A surface that mixes greasy and charged side chains sets a binder two tasks: to cover the hydrocarbon, and to give any charge it buries a partner in place of water. Here that surface is a largely helical face of an EthD domain-containing protein from Pseudomonadota, and the binder is a nanobody.

Target: MLAFCAYYEGQVKGSEAEFDAYIQEVHLPLVAKYPKLQQLRFLKGMTREGLPPKFYLTFELFFKDWDDFEVAKISAERQLAVEDALKLEAMFDGKIHHVVYEMQDIPVAE

Starting nanobody: QVQLVESGGGLVQAGGSLRLSCAASGSSSRILLMGWYRQAPGKQRELVAAIFSDGTTIYADSVKGRFTLSRDNAKNTVYLQMNSLKPEDTAVYYCNVGASDLYWGQGTQVTVSS

The predicted pose of the binder on its target:
């Protein structure tokens, strides 16, 4: 299983509420249409012990393997989402980091 | 479904001005973001400007100081005032609207002659 993650390090240039609403209501539904995508997670950074989060938000996309990841990467659905992401990049003052992880689920006690 | 009506394109001499407009109708959802992309022949479509319902506005670096985007929330209409136009601004300009889905206009040609 692969996890493709995007980490938003920085701050929104304008309204956080409008930025968050756009991401959840418009942008992520585009990403959810990617072929071969098994799961899509949105992680909003939370204040902890009075400190702001290191990352404002994170997207996590899960694929079975590299072949499925490549199918999604060259898809028309991904192309539309990349074009839409230009607005997110312009609204965000900071860096967007990308990492691909090899993922294994570790069983937890019941 | 959202319907988009674009207007205001055309031919203009370098240094001239044009005003584009895009009216959105038929939305059952709040319109979160309105803006413009452009595509020149042989190039990828690029962001020009976008505006949130609260007036927060973003511009591509290549148009900052020359273009002004404004929005009339009551009419769901966005306006792009393009001043000091350059031949490099020649492109098809597409209205782009984010509501419960992403919508694109048919495009309007802007041609800037030297």
């Amino acid at each position: 299983m692969l996890a493709f993650c995007a980490y938003y390090e920085g701050q929104v240039k304008g309204s956080e509420a409008e930025f968050d609403a756009y991401i959840q209501e418009v942008h992520l539904p585009l990403v959810a249409k990617y072929p071969k995508l098994q799961q899509l997670r949105f992680l909003k950074g939370m204040t902890r012990e009075g400190l702001p989060p290191k990352f404002y938000l994170t997207f996590e996309l899960f694929f079975k393997d590299w072949d499925d990841f490549e199918v999604a990467k060259i898809s028309a659905e991904r192309q539309l989402a990349v074009e839409d992401a230009l607005k997110l990049e312009a609204m965000f003052d900071g860096k967007i980091h990308h990492v691909v992880y090899e993922m294994q689920d570790i069983p937890v006690a019941e | 479904q959202v319907q988009l009506v674009e207007s205001g394109g055309g031919l203009v001499q370098a240094g001239g001005s044009l005003r584009l407009s895009c009216a959105a109708s038929g939305s059952s959802s709040r319109i979160l973001l309105m803006g413009w992309y452009r595509q020149a022949p042989g190039k990828q479509r690029e962001l020009v400007a976008a505006i949130f319902s609260d007036g927060t506005t973003i511009y591509a670096d290549s148009v900052k100081g020359r273009f002004t985007l404004s929005r009339d929330n009551a009419k769901n209409t966005v306006y792009l005032q393009m001043n000091s136009l350059k031949p490099e601004d020649t492109a098809v300009y597409y209205c782009n609207v984010g509501a419960s889905d992403l919508y694109w206009g048919q495009g309007t040609q802007v041609t800037v002659s030297s």

All structures are predictions, and the binding outcomes are computed from them rather than measured. Numbering is sequential along each chain, not by an antibody scheme.

On the target, Tyr22, Val26, Leu30, Ala90 and Met91 lie among the charges of Glu18, Glu25, Glu83, Asp84 and Lys87. Each variant is built from, and compared with, the best design so far, called the working design. Changed residues always belong to the binder, and the residues they touch to the target.

## Variant 1

L33Y replaces a CDR1 leucine resting on Tyr22 and Lys87, and D101H a CDR3 aspartate grazing Val26, Leu30 and Lys33. Predicted target engagement is greatly reduced. No reliable binding pose emerges; the tyrosine may be too large, though either change could be responsible.

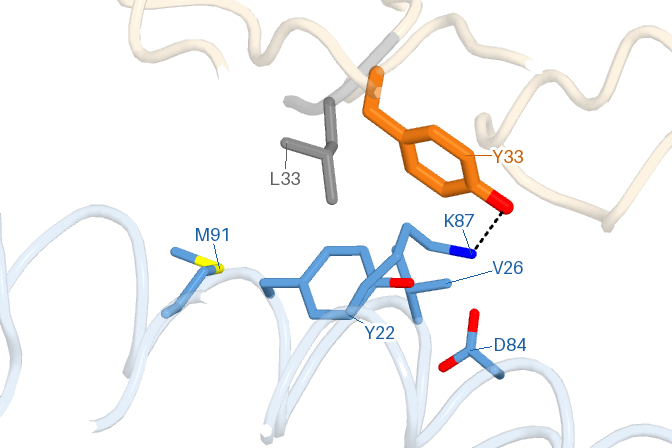
L33Y near target Tyr22 and Lys87, with the old side chain gray, the new one orange and target residues blue. Here and below, any dashes link polar atoms that lie close in one sampled model; a bond that most other predictions lack is treated as absent in the text.

## Variant 2

S53Y alters a CDR2 serine hydrogen-bonded to Glu18, and L102F a CDR3 leucine lying against Val26, Leu30 and Asp84. The computed outcome is strongly negative for binding. The model cannot place the nanobody with confidence, so neither ring can be singled out.

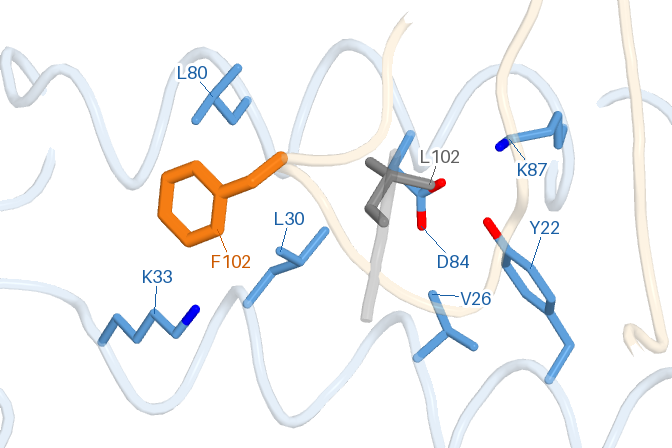
L102F laid onto the earlier design's pose, near target Val26, Leu30 and Asp84.

## Variant 3

I58V shortens a CDR2 side chain touching Lys87, Ala90 and Met91, while G98A adds a methyl where CDR3 skims Tyr22 and Val26. The predicted hold is tighter, and this becomes the working design. Val58 keeps only Ala90 and Met91, and binder Leu32 leaves target Ala21, but Ala98 now packs against Tyr22 and Val26. The methyl plausibly fills a small gap, although the changes share the credit.

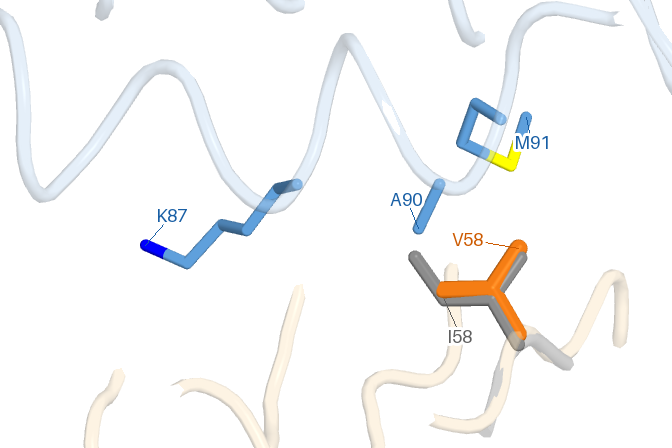
I58V beside target Lys87, Ala90 and Met91.

## Variant 4

L33N puts an amide at the contact with Tyr22 and Lys87, and A98L enlarges the side chain meeting Tyr22 and Val26. Modelled engagement falls sharply. With no dependable pose, lost packing at 33 and crowding at 98 both remain possible.

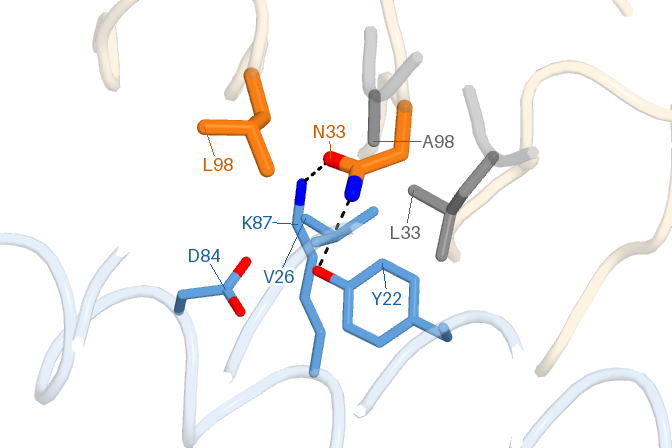
L33N and A98L near target Tyr22, Val26 and Lys87.

## Variant 5

N96K replaces a CDR3 asparagine hydrogen-bonded to Lys87, and L102S trims the leucine now covering Val26 and Leu30. For binding, the computed result is heavily unfavorable. The pose is uncertain, but one lysine facing another should repel, and serine covers little hydrocarbon.

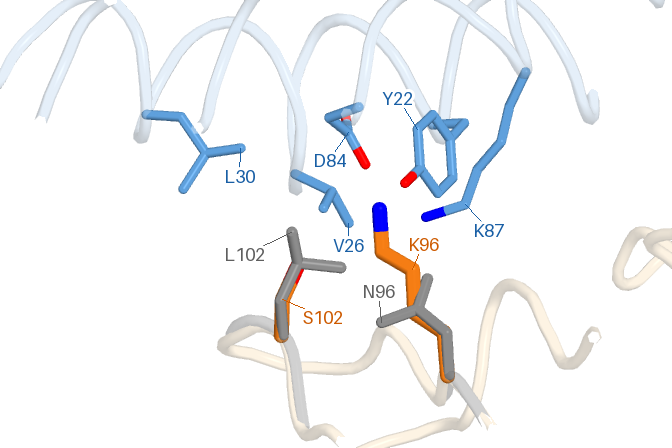
N96K and L102S laid onto the earlier design's pose, near target Val26, Leu30 and Lys87.

## Variant 6

D54L removes a CDR2 carboxylate lying close to the like charge of Glu18, and V58Y places a ring at the contact with Ala90 and Met91. The predicted hold is looser. Leu54 packs against Glu18 and forms a backbone hydrogen bond with it, while binder Arg30 shifts its salt bridge from Glu18 to Glu25. Tyr58 gains no partners, so its bulk may outweigh the relief of repulsion.

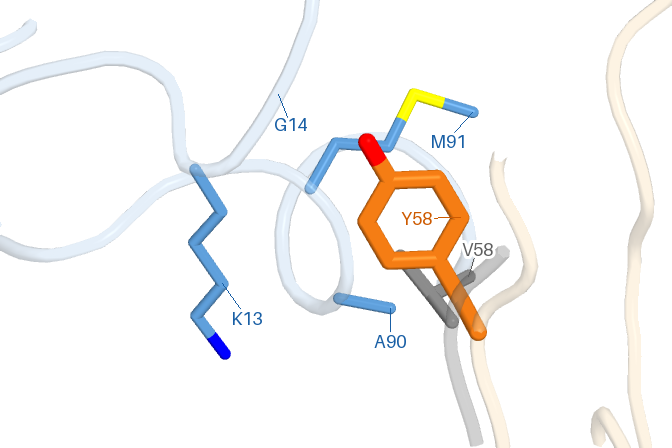
V58Y near target Lys13, Ala90 and Met91.

## Variant 7

N96M replaces the amide bonded to Lys87, and D101E lengthens a residue with no steady contact. Predicted engagement is much reduced. No convincing pose is found, and methionine's inability to replace that hydrogen bond is a likely cause.

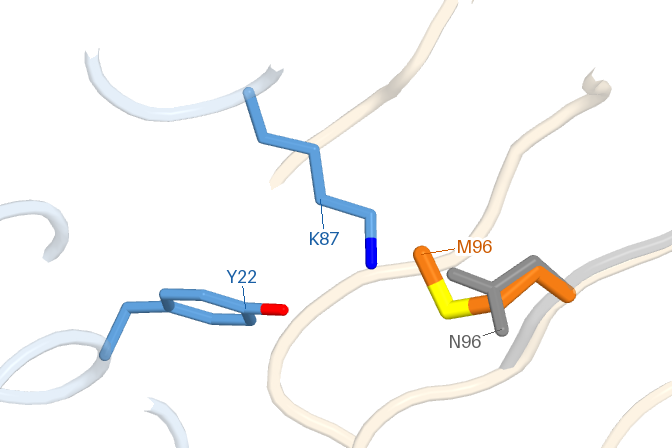
N96M laid onto the earlier design's pose, beside target Tyr22 and Lys87.

## Variant 8

L32F alters a CDR1 leucine touching Tyr22 and Glu25, and L102Y the leucine on Val26 and Leu30. The computed outcome is negative for binding. Yet Phe32 adds Val26, while Tyr102 reaches Leu80 and Asp84 and hydrogen-bonds to Asp84 and Lys87. These added contacts do not explain the decline.

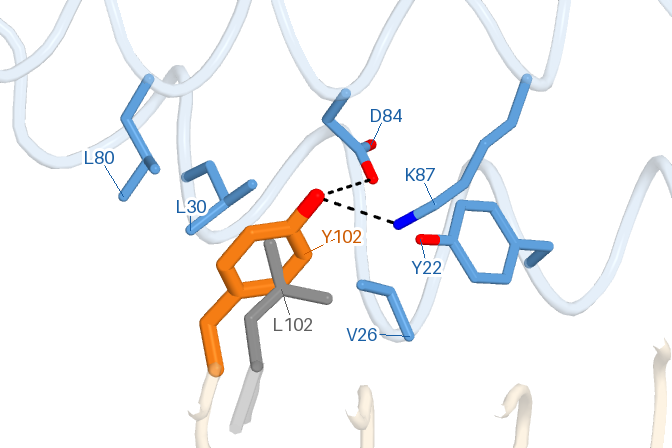
L102Y among target Val26, Leu30, Leu80, Asp84 and Lys87.

## Variant 9

F52Y adds a hydroxyl to the CDR2 ring packed against Glu18, Tyr22 and Met91, and V58F enlarges the valine on Ala90 and Met91. The modelled grip loosens. Tyr52 gives up Glu18 and bonds to the backbone of Lys87, while Phe58 extends to Lys13. A second setback with a ring at 58 suggests that bulk is unwelcome there, though burying the hydroxyl could also cost.

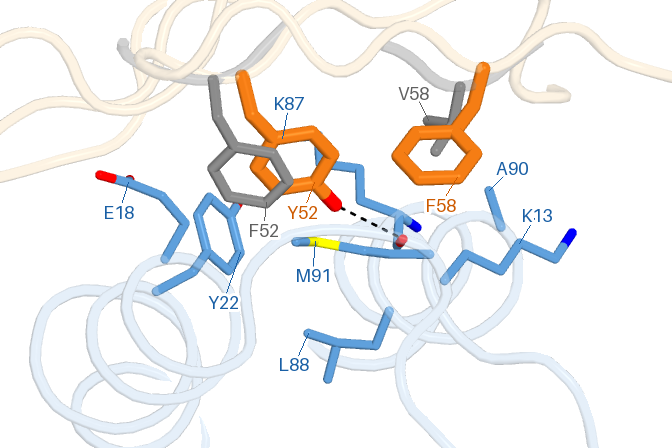
F52Y and V58F near target Lys13, Tyr22, Lys87 and Met91.

## Variant 10

L33I reshapes the side chain on Tyr22 and Lys87, and A99I enlarges a CDR3 residue that only brushes Val26. Predicted engagement drops steeply. Ile99 gains nothing, and Ile33 keeps Tyr22 but loses Lys87, which binder Ala50 now touches. Losing the direct contact from 33 to the lysine may matter, but hardly explains so large a fall.

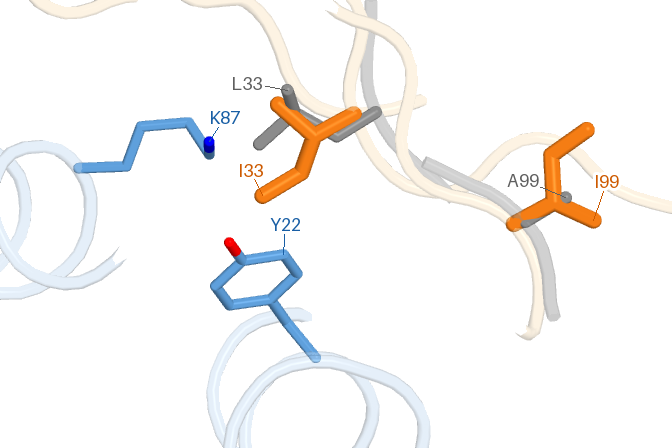
L33I and A99I, with target Tyr22 and Lys87.

## Variant 11

F52H alters the ring on Glu18, Tyr22 and Met91, and T56M a CDR2 threonine also touching Met91. The computed effect on binding is strongly negative. No trustworthy pose remains; the smaller, more polar histidine may cover Tyr22 and Met91 poorly, or methionine may crowd its neighbors.

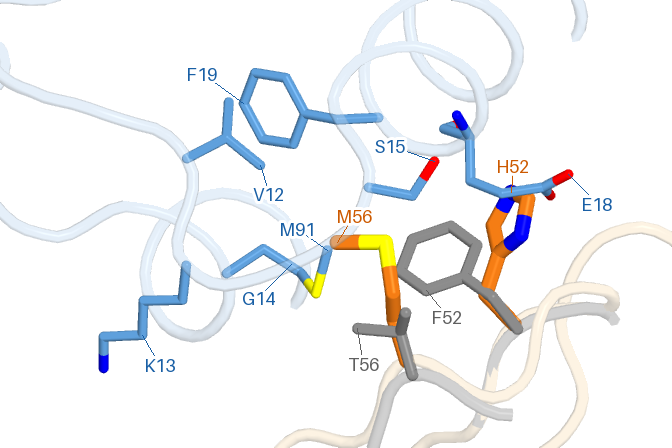
F52H and T56M laid onto the earlier design's pose, near target Glu18 and Met91.

## Variant 12

L32I changes the branching against Tyr22 and Glu25, and L102F again puts a ring by Val26 and Leu30. The predicted hold is far looser. Both variants carrying Phe102 lack a settled pose, whereas the one with Tyr102 has one, perhaps because its hydroxyl gives nearby Asp84 and Lys87 a partner.

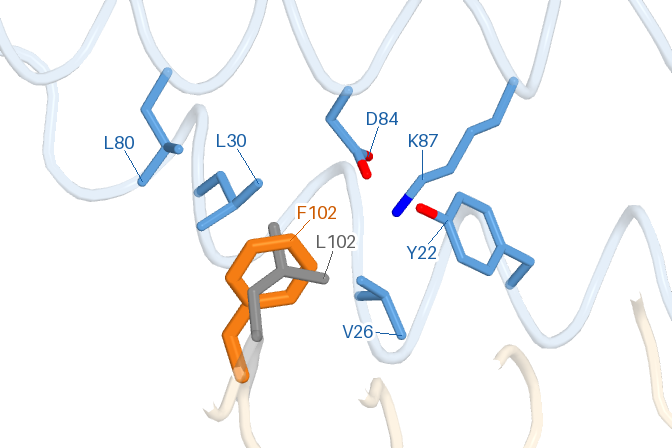
L102F near target Val26, Leu30, Asp84 and Lys87.

## Variant 13

R30F removes a CDR1 salt bridge to Glu18, and S53F the serine hydroxyl bonded to that same glutamate. Predicted engagement is comparable, and the working design stays. Phe30 finds no lasting contact, but Phe53 makes a backbone hydrogen bond with Glu18. Binder Leu32 gains Glu18 and Ala21, and binder Ala50 gains Lys87. Both original side chains appear dispensable, at least with this compensation.

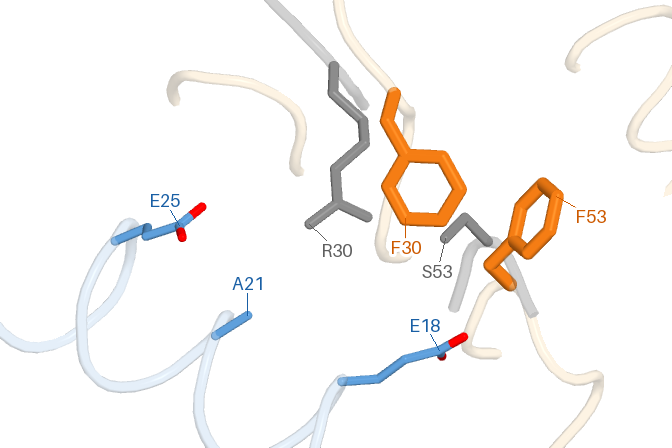
R30F and S53F near target Glu18, Ala21 and Glu25.

## Variant 14

T56S takes a methyl from the residue on Met91, and A98W greatly enlarges the one on Tyr22 and Val26. The computed binding outcome is much worse. The pose is unresolved, as with Leu98, consistent with room for little more than a methyl at 98.

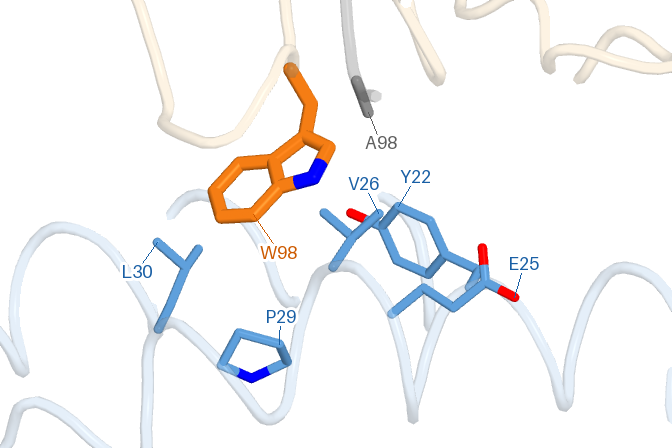
A98W near target Tyr22, Glu25 and Val26.

## Variant 15

F52N and T56D make two of Met91's partners more polar, the first also a contact of Glu18 and Tyr22. The expected hold is much weaker. No pose is credible, possibly because hydrophobic cover is lost while a new negative charge arrives near Glu18.

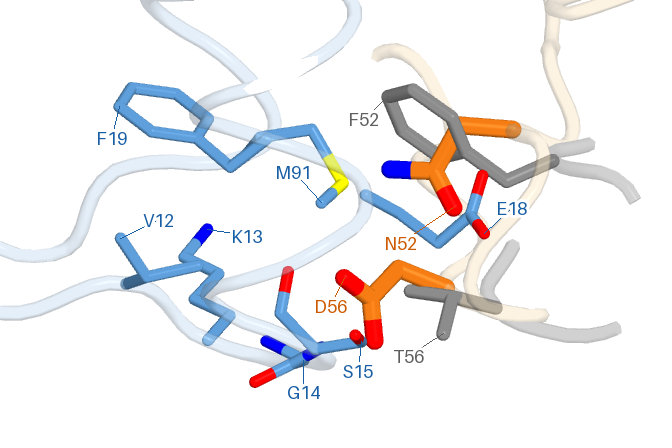
F52N and T56D laid onto the earlier design's pose, near target Glu18 and Met91.

## Variant 16

T56V swaps a hydroxyl for a methyl beside Met91, and V58N puts an amide against Ala90 and Met91. Modelled engagement is greatly reduced. Val56 touches Gly14 instead of Met91, and Asn58 keeps both contacts, so the methionine's surroundings are probably less well matched.

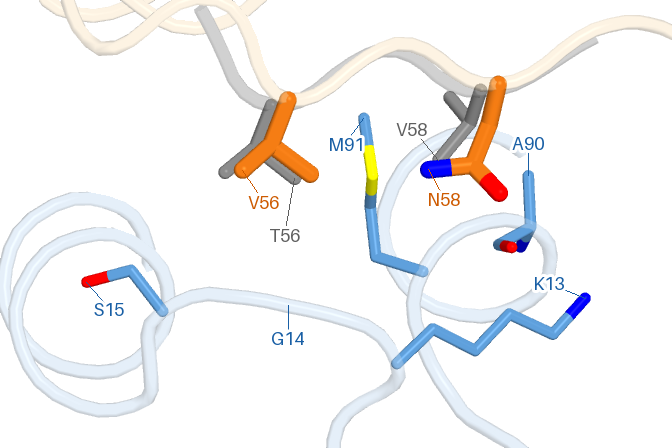
T56V and V58N near target Gly14, Ala90 and Met91.

## Variant 17

L32Y replaces the leucine on Tyr22 and Glu25, and S53G removes the side chain bonded to Glu18. The computed outcome is positive for binding, and both changes are carried forward. Tyr32 extends to Val26, while Gly53 only grazes Glu18. Phe32 reached the same residues in a poorer variant, so the gain may owe something to the hydroxyl, to glycine's backbone freedom, or to keeping Leu102.

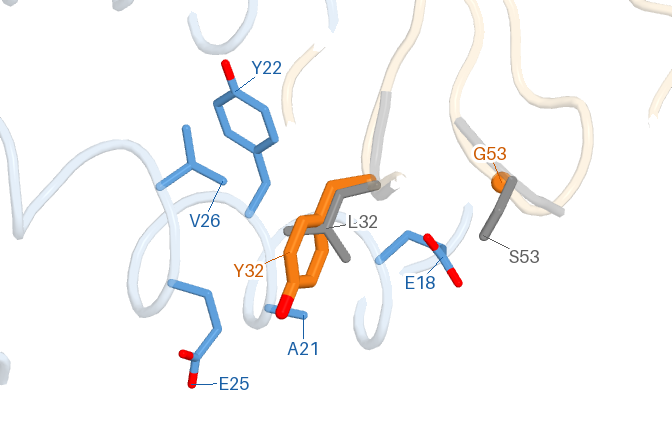
L32Y and S53G near target Glu18, Tyr22, Glu25 and Val26.

## Variant 18

L33T alters the leucine on Tyr22 and Lys87, and D54G removes the aspartate lying against Glu18. The predicted hold tightens, and both changes are kept. Thr33 retains Tyr22 and hydrogen-bonds to Lys87, a combination that isoleucine cannot offer and that asparagine may be the wrong shape for. Gly54 makes a backbone hydrogen bond with Glu18, with no charge to repel it. Elsewhere in the binder, Arg30 and Tyr32 bond to Glu25, Ala50 meets Lys87, and Ala98 loses Val26. Neither change is tested alone, so the credit is shared.

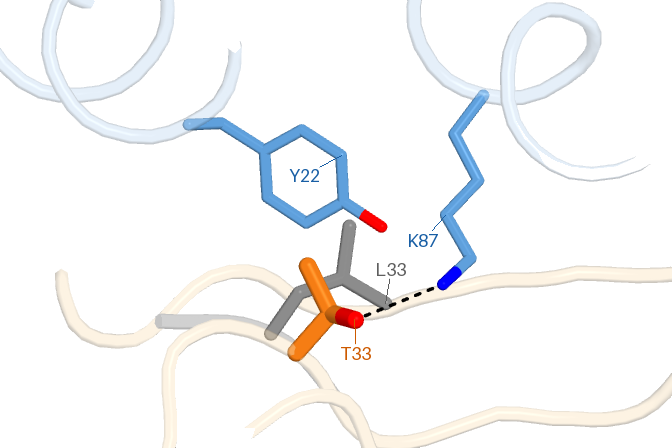
L33T beside target Tyr22 and Lys87.

## What the target asks of a binder

The best design carries L32Y, L33T, S53G, D54G, I58V and G98A. It has a confidently modelled interface and is predicted to bind far better than the starting nanobody.

Final nanobody: QVQLVESGGGLVQAGGSLRLSCAASGSSSRIYTMGWYRQAPGKQRELVAAIFGGGTTVYADSVKGRFTLSRDNAKNTVYLQMNSLKPEDTAVYYCNVAASDLYWGQGTQVTVSS

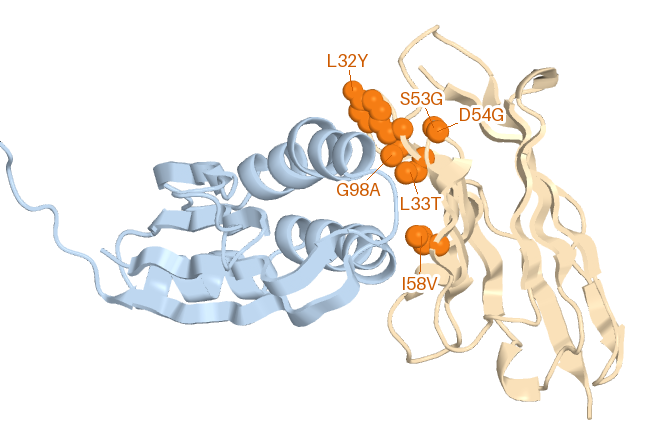
The final complex, with the target pale blue, the binder pale orange and the side chains that differ from the start as orange spheres.

The predictions favor closely fitted cover for the target's hydrophobic patches: binder Tyr32, Phe52 and a small Ala98 on Tyr22; Phe52, Thr56 and a compact Val58 around Met91; and Leu102 on Leu30. They also favor suitable partners for its charges. Binder Thr33 and Asn96 hydrogen-bond to Lys87, Arg30 and Tyr32 meet Glu25, and Thr56 bonds to Glu18 alongside glycines at 53 and 54. Framework residues Tyr37, Arg45 and Leu47, never varied, cover target Glu83, Leu86 and Lys87.

Because changes come in pairs, single-position lessons remain inferences. With that caution, the predictions argue against large side chains at binder positions 33, 58 and 98, against more polar replacements for Phe52, against replacing Thr56, Asn96 or Leu102, and against like charges facing target Glu18 or Lys87.